# Reviewing a minibinder against a ChrB N-terminal domain

The target is a ChrB N-terminal domain-containing protein from Gammaproteobacteria. Its binding site is a largely hydrophobic face of strands, bordered by helices and a loop.

Target sequence: MKLWLALVIGLPTANATARMRAWRTLKASGAAVLRDGVYLLPHSQDCLETFQAVEHDILAINGTAYLLPVHDPDGERFAPLFDRREDYMQLHEDIERCLSQLTSQTAQASIKHARKLRKAMTSLNKIDFFPGEVRSQVSAKLSELEQSCASVMTH

Starting design, a 65-residue minibinder: SSEEDMLHILIDYARAVFEDPSLTRKEKRKRVKGGLLLAKIIKKNFGENEDVNDIEKAFKEFLAQ

In silico complex, binder last:
Amino acid sequence: MKLWLALVIGLPTANATARMRAWRTLKASGAAVLRDGVYLLPHSQDCLETFQAVEHDILAINGTAYLLPVHDPDGERFAPLFDRREDYMQLHEDIERCLSQLTSQTAQASIKHARKLRKAMTSLNKIDFFPGEVRSQVSAKLSELEQSCASVMTH
Amino acid sequence: SSEEDMLHILIDYARAVFEDPSLTRKEKRKRVKGGLLLAKIIKKNFGENEDVNDIEKAFKEFLAQ
């Protein structure tokens, strides 16, 4: 990946609510935090719109914000900052634990847990900018859990 | 490291700002201000750096015109 977006911000010390909102949006975007005030995303339309929204919010509270297009000619520098492998492996472990605890007596609790795991998978997929085999493997395992929950309930 | 990544961003950005003939003076001024903020953050976190200081000087000279 050769094209990137950096957002460089200076937040005013006043207005703690707006600072927390901007920070929450940035965390949900999956941006890499290089240091406080410097954030990085791939140069995609969705990532551009996310940074533009944060820029607008910061400017509305008299902060400073600058959106910097960045080129990486080698294409290798920044992608490792967005590696989600550990997050997918944690989700995989949680799915396996839920499967191992599934009985006819626990089926309703396991279904509720499986819905939380599906929501977690959906959220992680949104910030997985460089998807690989681990995502497909964990997605398949989650589908297996959901099918097993449905089977136990129908019998 | 995050220092090396932020230095790469600043150096690439400075080169693009000064080398792009399609930028108007108004557009260059806005971009230079963004680069100065990044340079300040780099120096605050990692201390003085000759490349950062040279870029910062070039940006400030541009704004003084």

The structures and binding outcomes described here are computed, not measured. Each candidate is built on and compared with the template, the best design so far.

## The two contacting helices

D12→G/L38→F is predicted to impair binding severely. In the template, D12 on helix 1 hydrogen-bonds to the backbone of target H71, and L38 on helix 2 rests on target V8 and V38. The candidate has no reliable docking position, so the lost bond and the bulkier ring both remain suspects.

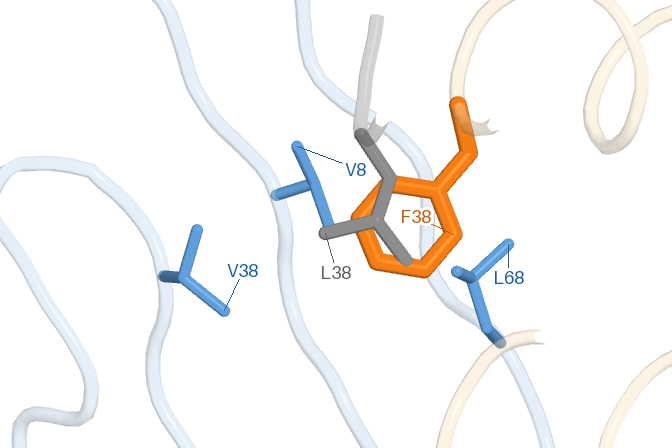
L38→F beside target V8, V38 and L68, with the old side chain gray, the new one orange and target residues blue. Throughout, dashed lines are the polar contacts of just the one model drawn; some don't hold up in repeat predictions, and the text doesn't count them.

I11→M/R31→L gives a large predicted loss. Neither original residue touches the target consistently, yet the candidate cannot be placed with confidence. The contacts offer no explanation.

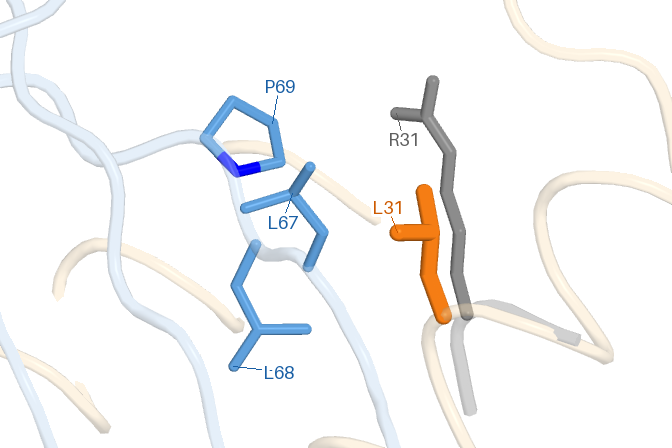
R31→L with target L67, L68 and P69.

Y13→F/L37→F scores above the template. F13 keeps the tyrosine's contacts with target L68 and P69. F37 keeps the leucine's contacts with target V8, I9 and Y66 and adds G10 and T64. Wider coverage of the strands is a plausible cause, though the two substitutions are not separated. Both enter the template.

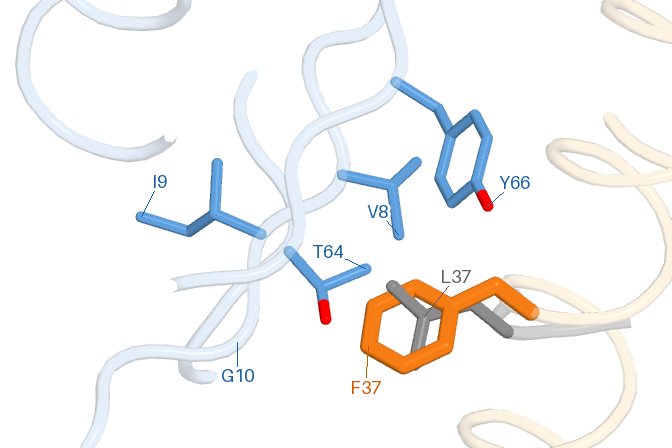
L37→F with target V8, I9, G10, T64 and Y66.

N45→D is predicted to improve binding. The asparagine only leans against target R35, whereas aspartate forms a salt bridge with it, and binder I41 now touches that arginine too. The charge pairing appears to outweigh a few lost contacts, including binder H8's hydrogen bond to target H71. D45 is carried forward.

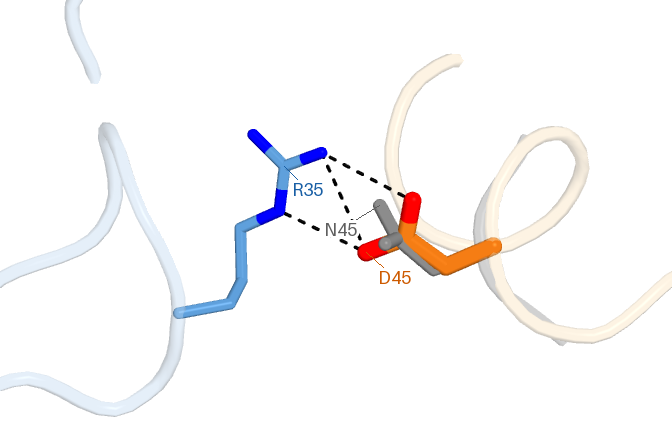
N45→D with target R35.

## The strand face and its rim

A16→Y/G34→M leaves predicted binding about level. Two small residues that only graze the target become real contacts, Y16 with target H71 and M34 with target Y66 and L68. Binder M6, R31 and K33 each lose a contact, however, which may cancel the benefit. The template stays.

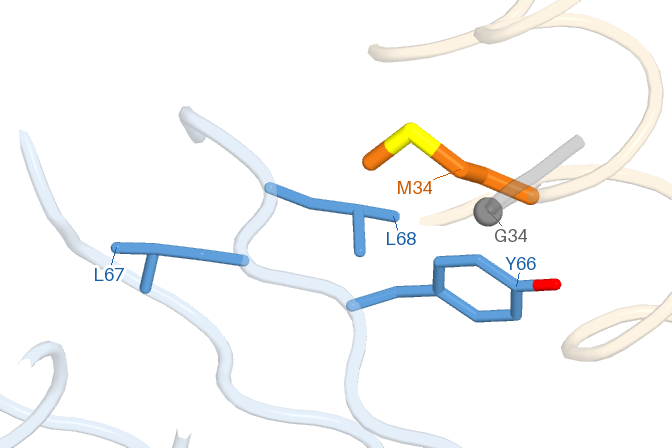
G34→M with target Y66, L67 and L68.

D5→I makes no clear difference to the prediction. Isoleucine gives up the salt bridge to target R77, keeps target L34 and F78, and reaches L81, while binder D12 takes over the pairing with R77. This rim position seems to accept either a charge or a hydrophobic group. D5 remains in the template.

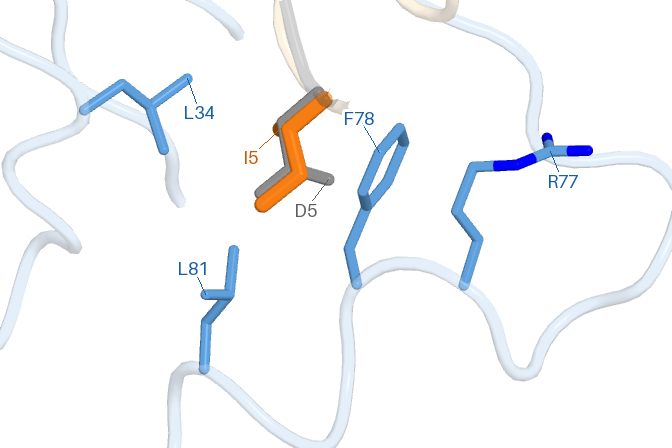
D5→I with target L34, R77, F78 and L81.

L38→E scores far below the template. The leucine lies against target V8 and L68, and with glutamate no dependable complex emerges. The likely reason is the cost of stripping water from a carboxylate and placing it among nonpolar side chains.

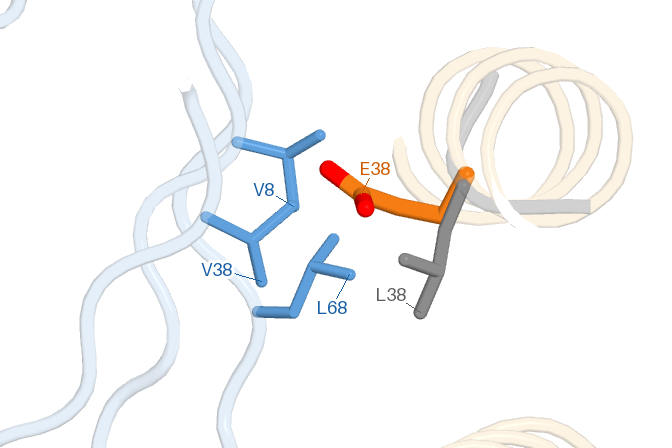
L38→E, laid onto the earlier design's pose, with target V8, V38 and L68.

S2→W/M6→Y brings a steep predicted loss. S2 hydrogen-bonds to the backbone of target L34, which tryptophan only brushes. Y6 supplies a bond to that backbone and keeps the methionine's contacts with target L34 and R35, but misses V38. Binder H8 and L38 also lose packing, suggesting that one or both rings disturb the fit.

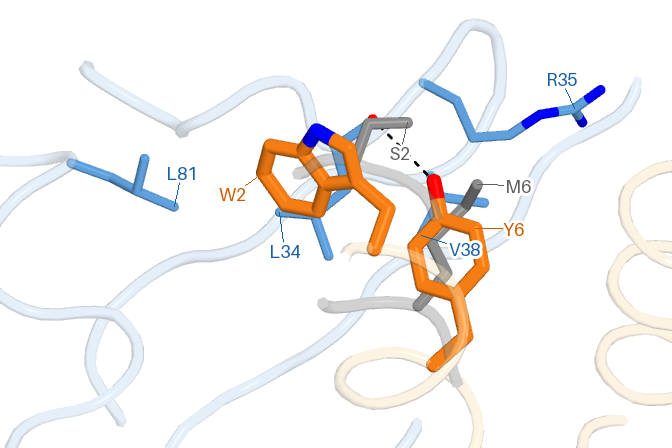
M6→Y and S2→W with target L34, R35, V38 and L81.

G35→K is predicted to impair binding sharply. The glycine just skims target L68, and lysine finds no stable partner. The binder shifts, parting its S2, F13 and L38 from target L34, L68 and V8, respectively. The original arrangement probably has no room for a long, charged side chain here.

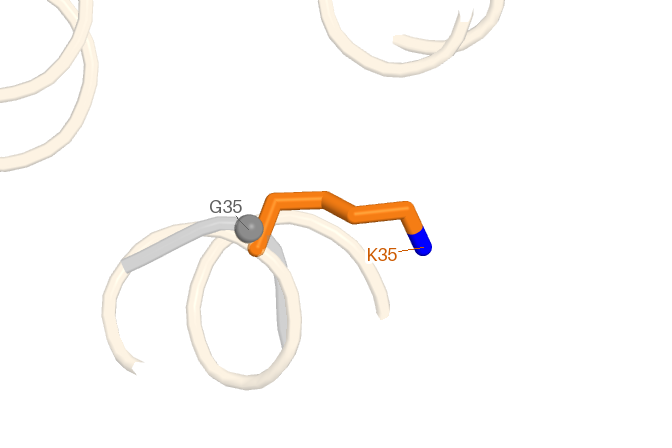
G35→K, with the old binder laid onto the new pose and no target residue close enough to draw.

For G34→Q, the predicted loss is also large. Glutamine settles on target Y66, which the glycine hardly touches, but binder F13 and R31 lose target P69, and binder M6 loses target V38. Methionine was tolerated here alongside Y16, so size alone is an unlikely explanation. A polar amide may suit this hydrophobic surface less well.

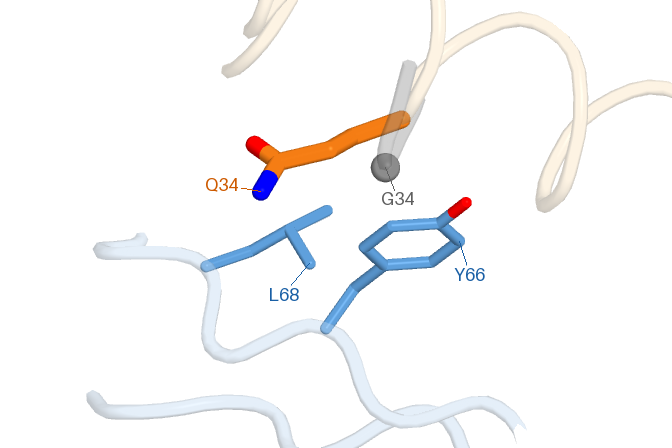
G34→Q with target Y66 and L68.

## The loop edge and helix 2

H8→K scores about even with the template and is not adopted. Histidine hydrogen-bonds to target R77 and lies against both R77 and F78, while lysine keeps only the packing on R77. A new backbone hydrogen bond from binder E4 to that arginine may compensate.

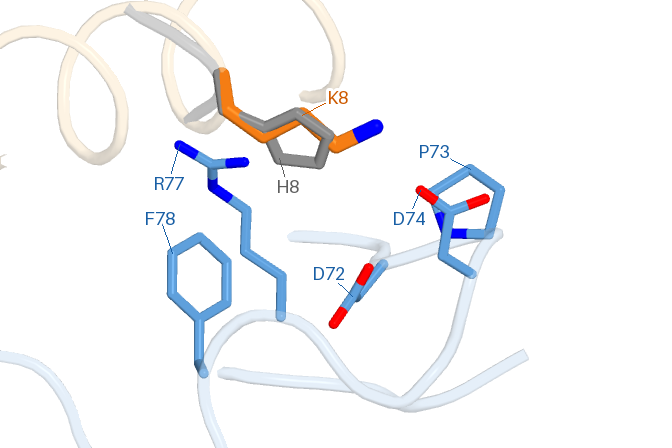
H8→K with target D72, P73, D74, R77 and F78.

With R31→M, predicted binding is essentially unchanged. Methionine rests on target P69 just as arginine does, suggesting that this contact relies on the long aliphatic chain more than on the charge. The template keeps R31.

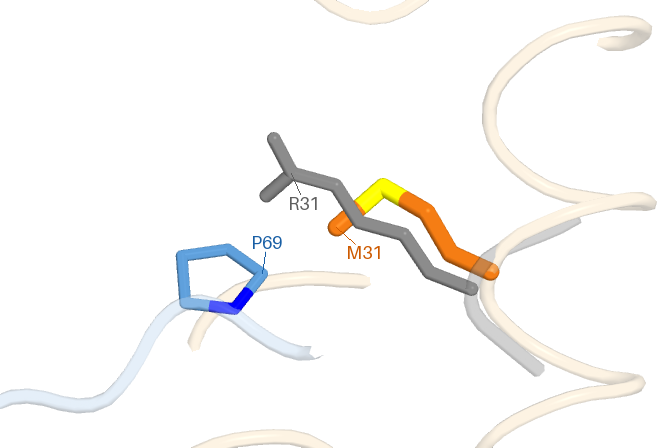
R31→M with target P69.

R31→K/L38→I falls far below the template in the prediction. Lysine loses the hold on target P69. Isoleucine still meets target V8 and L68, but binder F13 comes off target P69 and binder I41 off target V38. Branching next to the backbone may change how helix 2 sits, although the lysine could also be responsible.

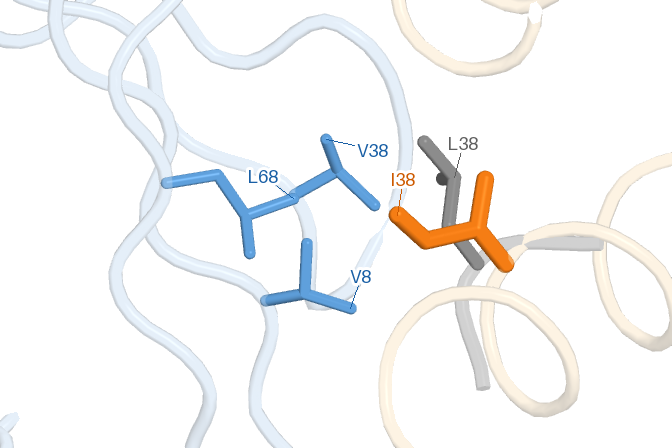
L38→I with target V8, V38 and L68.

S2→N/F37→L yields neither a predicted gain nor a loss, so the template stands. Asparagine preserves the hydrogen bond to the backbone of target L34 and adds packing there. Leucine keeps target V8 and Y66 but gives up I9 and T64. Either N2 offsets that loss or the ring at position 37 matters less than its contacts suggest.

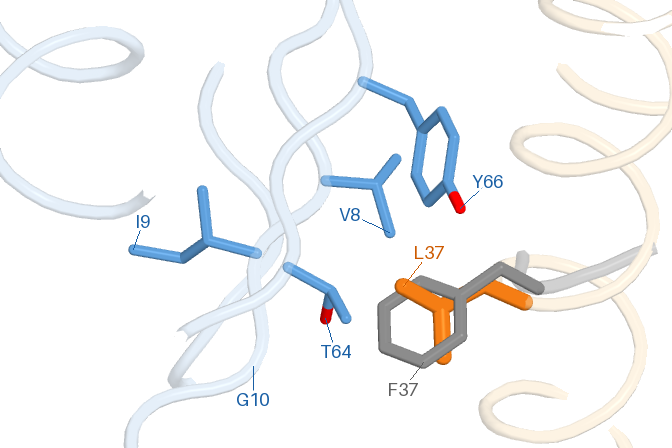
F37→L with target V8, I9, G10, T64 and Y66.

## Side chains along both helices

M6→A is predicted to impair binding heavily. Methionine spans target L34, R35 and V38, and alanine keeps none of these contacts. Binder I9 picks up target L34, but binder D5 loses its salt bridge to target R77. This single substitution points to M6 as an anchor for helix 1.

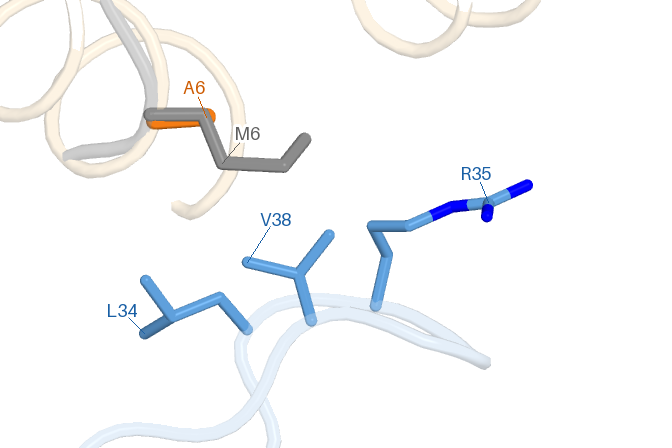
M6→A with target L34, R35 and V38.

R29→K has no appreciable predicted effect and is left out. Neither residue engages the target steadily, and the positive charge is conserved, so the interface has little reason to respond.

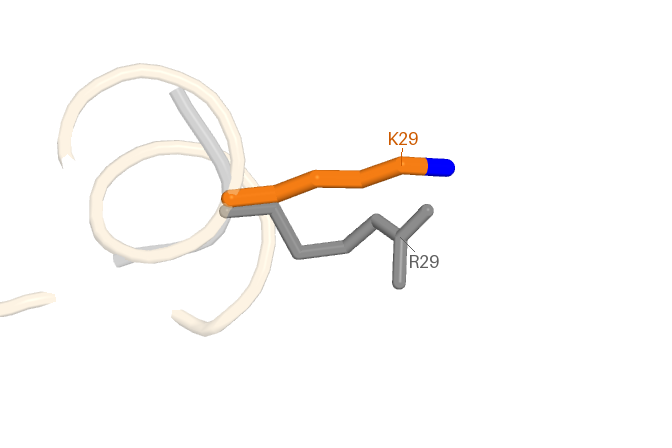
R29→K, with no target residue close enough to draw.

E4→I/L38→V produces a large predicted loss. Position 4 only grazes target R77 with either side chain. The shorter valine keeps target V8 but loses L68, and again binder F13 and I41 separate from target P69 and V38. The resemblance to the L38→I candidate implicates position 38, without ruling out a part for I4.

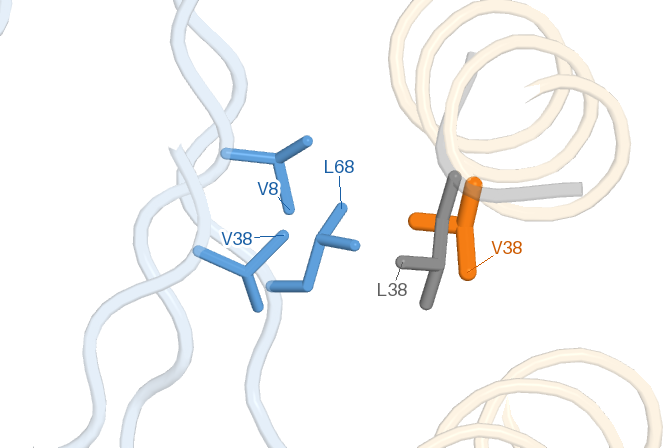
L38→V with target V8, V38 and L68.

D5→L/F13→H is predicted to improve binding. Leucine exchanges the salt bridge for packing against target R77, keeps target L34 and F78, and adds L81. Histidine keeps target L68 but not P69. Elsewhere, binder H8, I9 and F37 regain contacts with target H71, A6 and G10, respectively, while binder L38 loses target V8 and L68. Leucine plausibly suits the hydrophobic rim, but isoleucine made similar contacts without a gain, so neither substitution can take sole credit. Both enter the template.

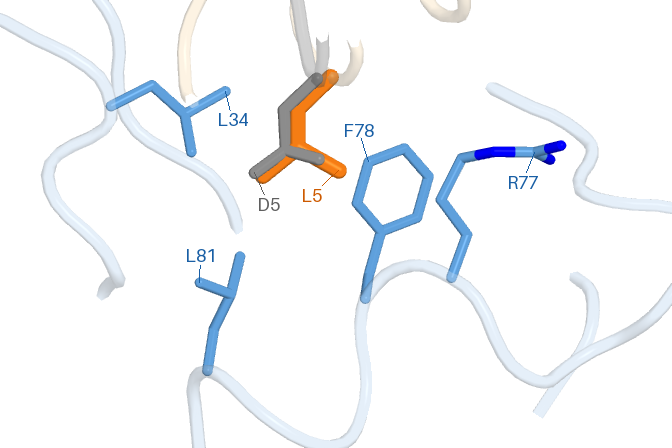
D5→L with target L34, R77, F78 and L81.

## What the target asks of a binder

The best design carries D5→L/Y13→H/L37→F/N45→D relative to the start. It scores far above the starting design, and its interface is predicted with confidence.

Final sequence: SSEELMLHILIDHARAVFEDPSLTRKEKRKRVKGGLFLAKIIKKDFGENEDVNDIEKAFKEFLAQ

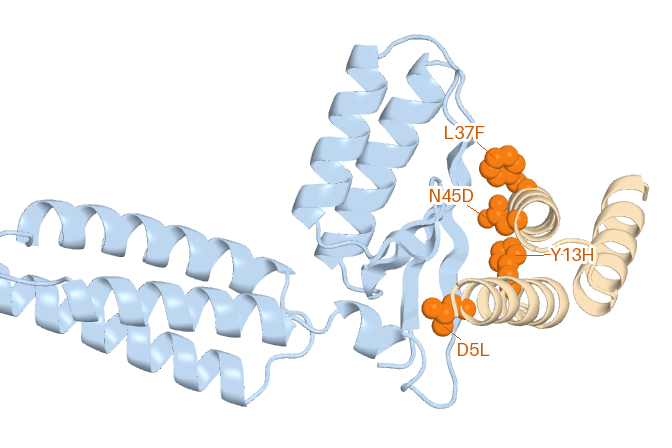
The final complex, with the target pale blue, the binder pale orange and side chains that differ from the start as orange spheres.

The predictions favor a hydrophobic center with matched polar groups at its edges. On helix 1, that means methionine at 6 across target L34, R35 and V38, with I9 on target A6, V70 and F78. The best design adds L5 against the rim at target F78 and L81, and H13 on target L68. Binder S2 hydrogen-bonds to the target backbone at L34, and binder H8 and D12 do so at H71, though asparagine at 2 and lysine at 8 are tolerated.

On helix 2, the predictions favor a large hydrophobic residue at 37 over target V8 and Y66, I41 against target V38, and arginine or methionine at 31 on target P69. Aspartate at 45, paired with target R35, is the only predicted gain traced to a single substitution. Binder K30 forms another salt bridge, with target E55, but its contribution is untested.

The substitutions to avoid are alanine at 6, glutamine at 34, lysine at 35 and glutamate at 38, each a large predicted loss by itself. Paired aromatic residues at 2 and 6 also fare poorly. Leucine remains the safest choice at 38 even though it has no steady target contact in the final model, since every candidate that replaces it scores far below its template.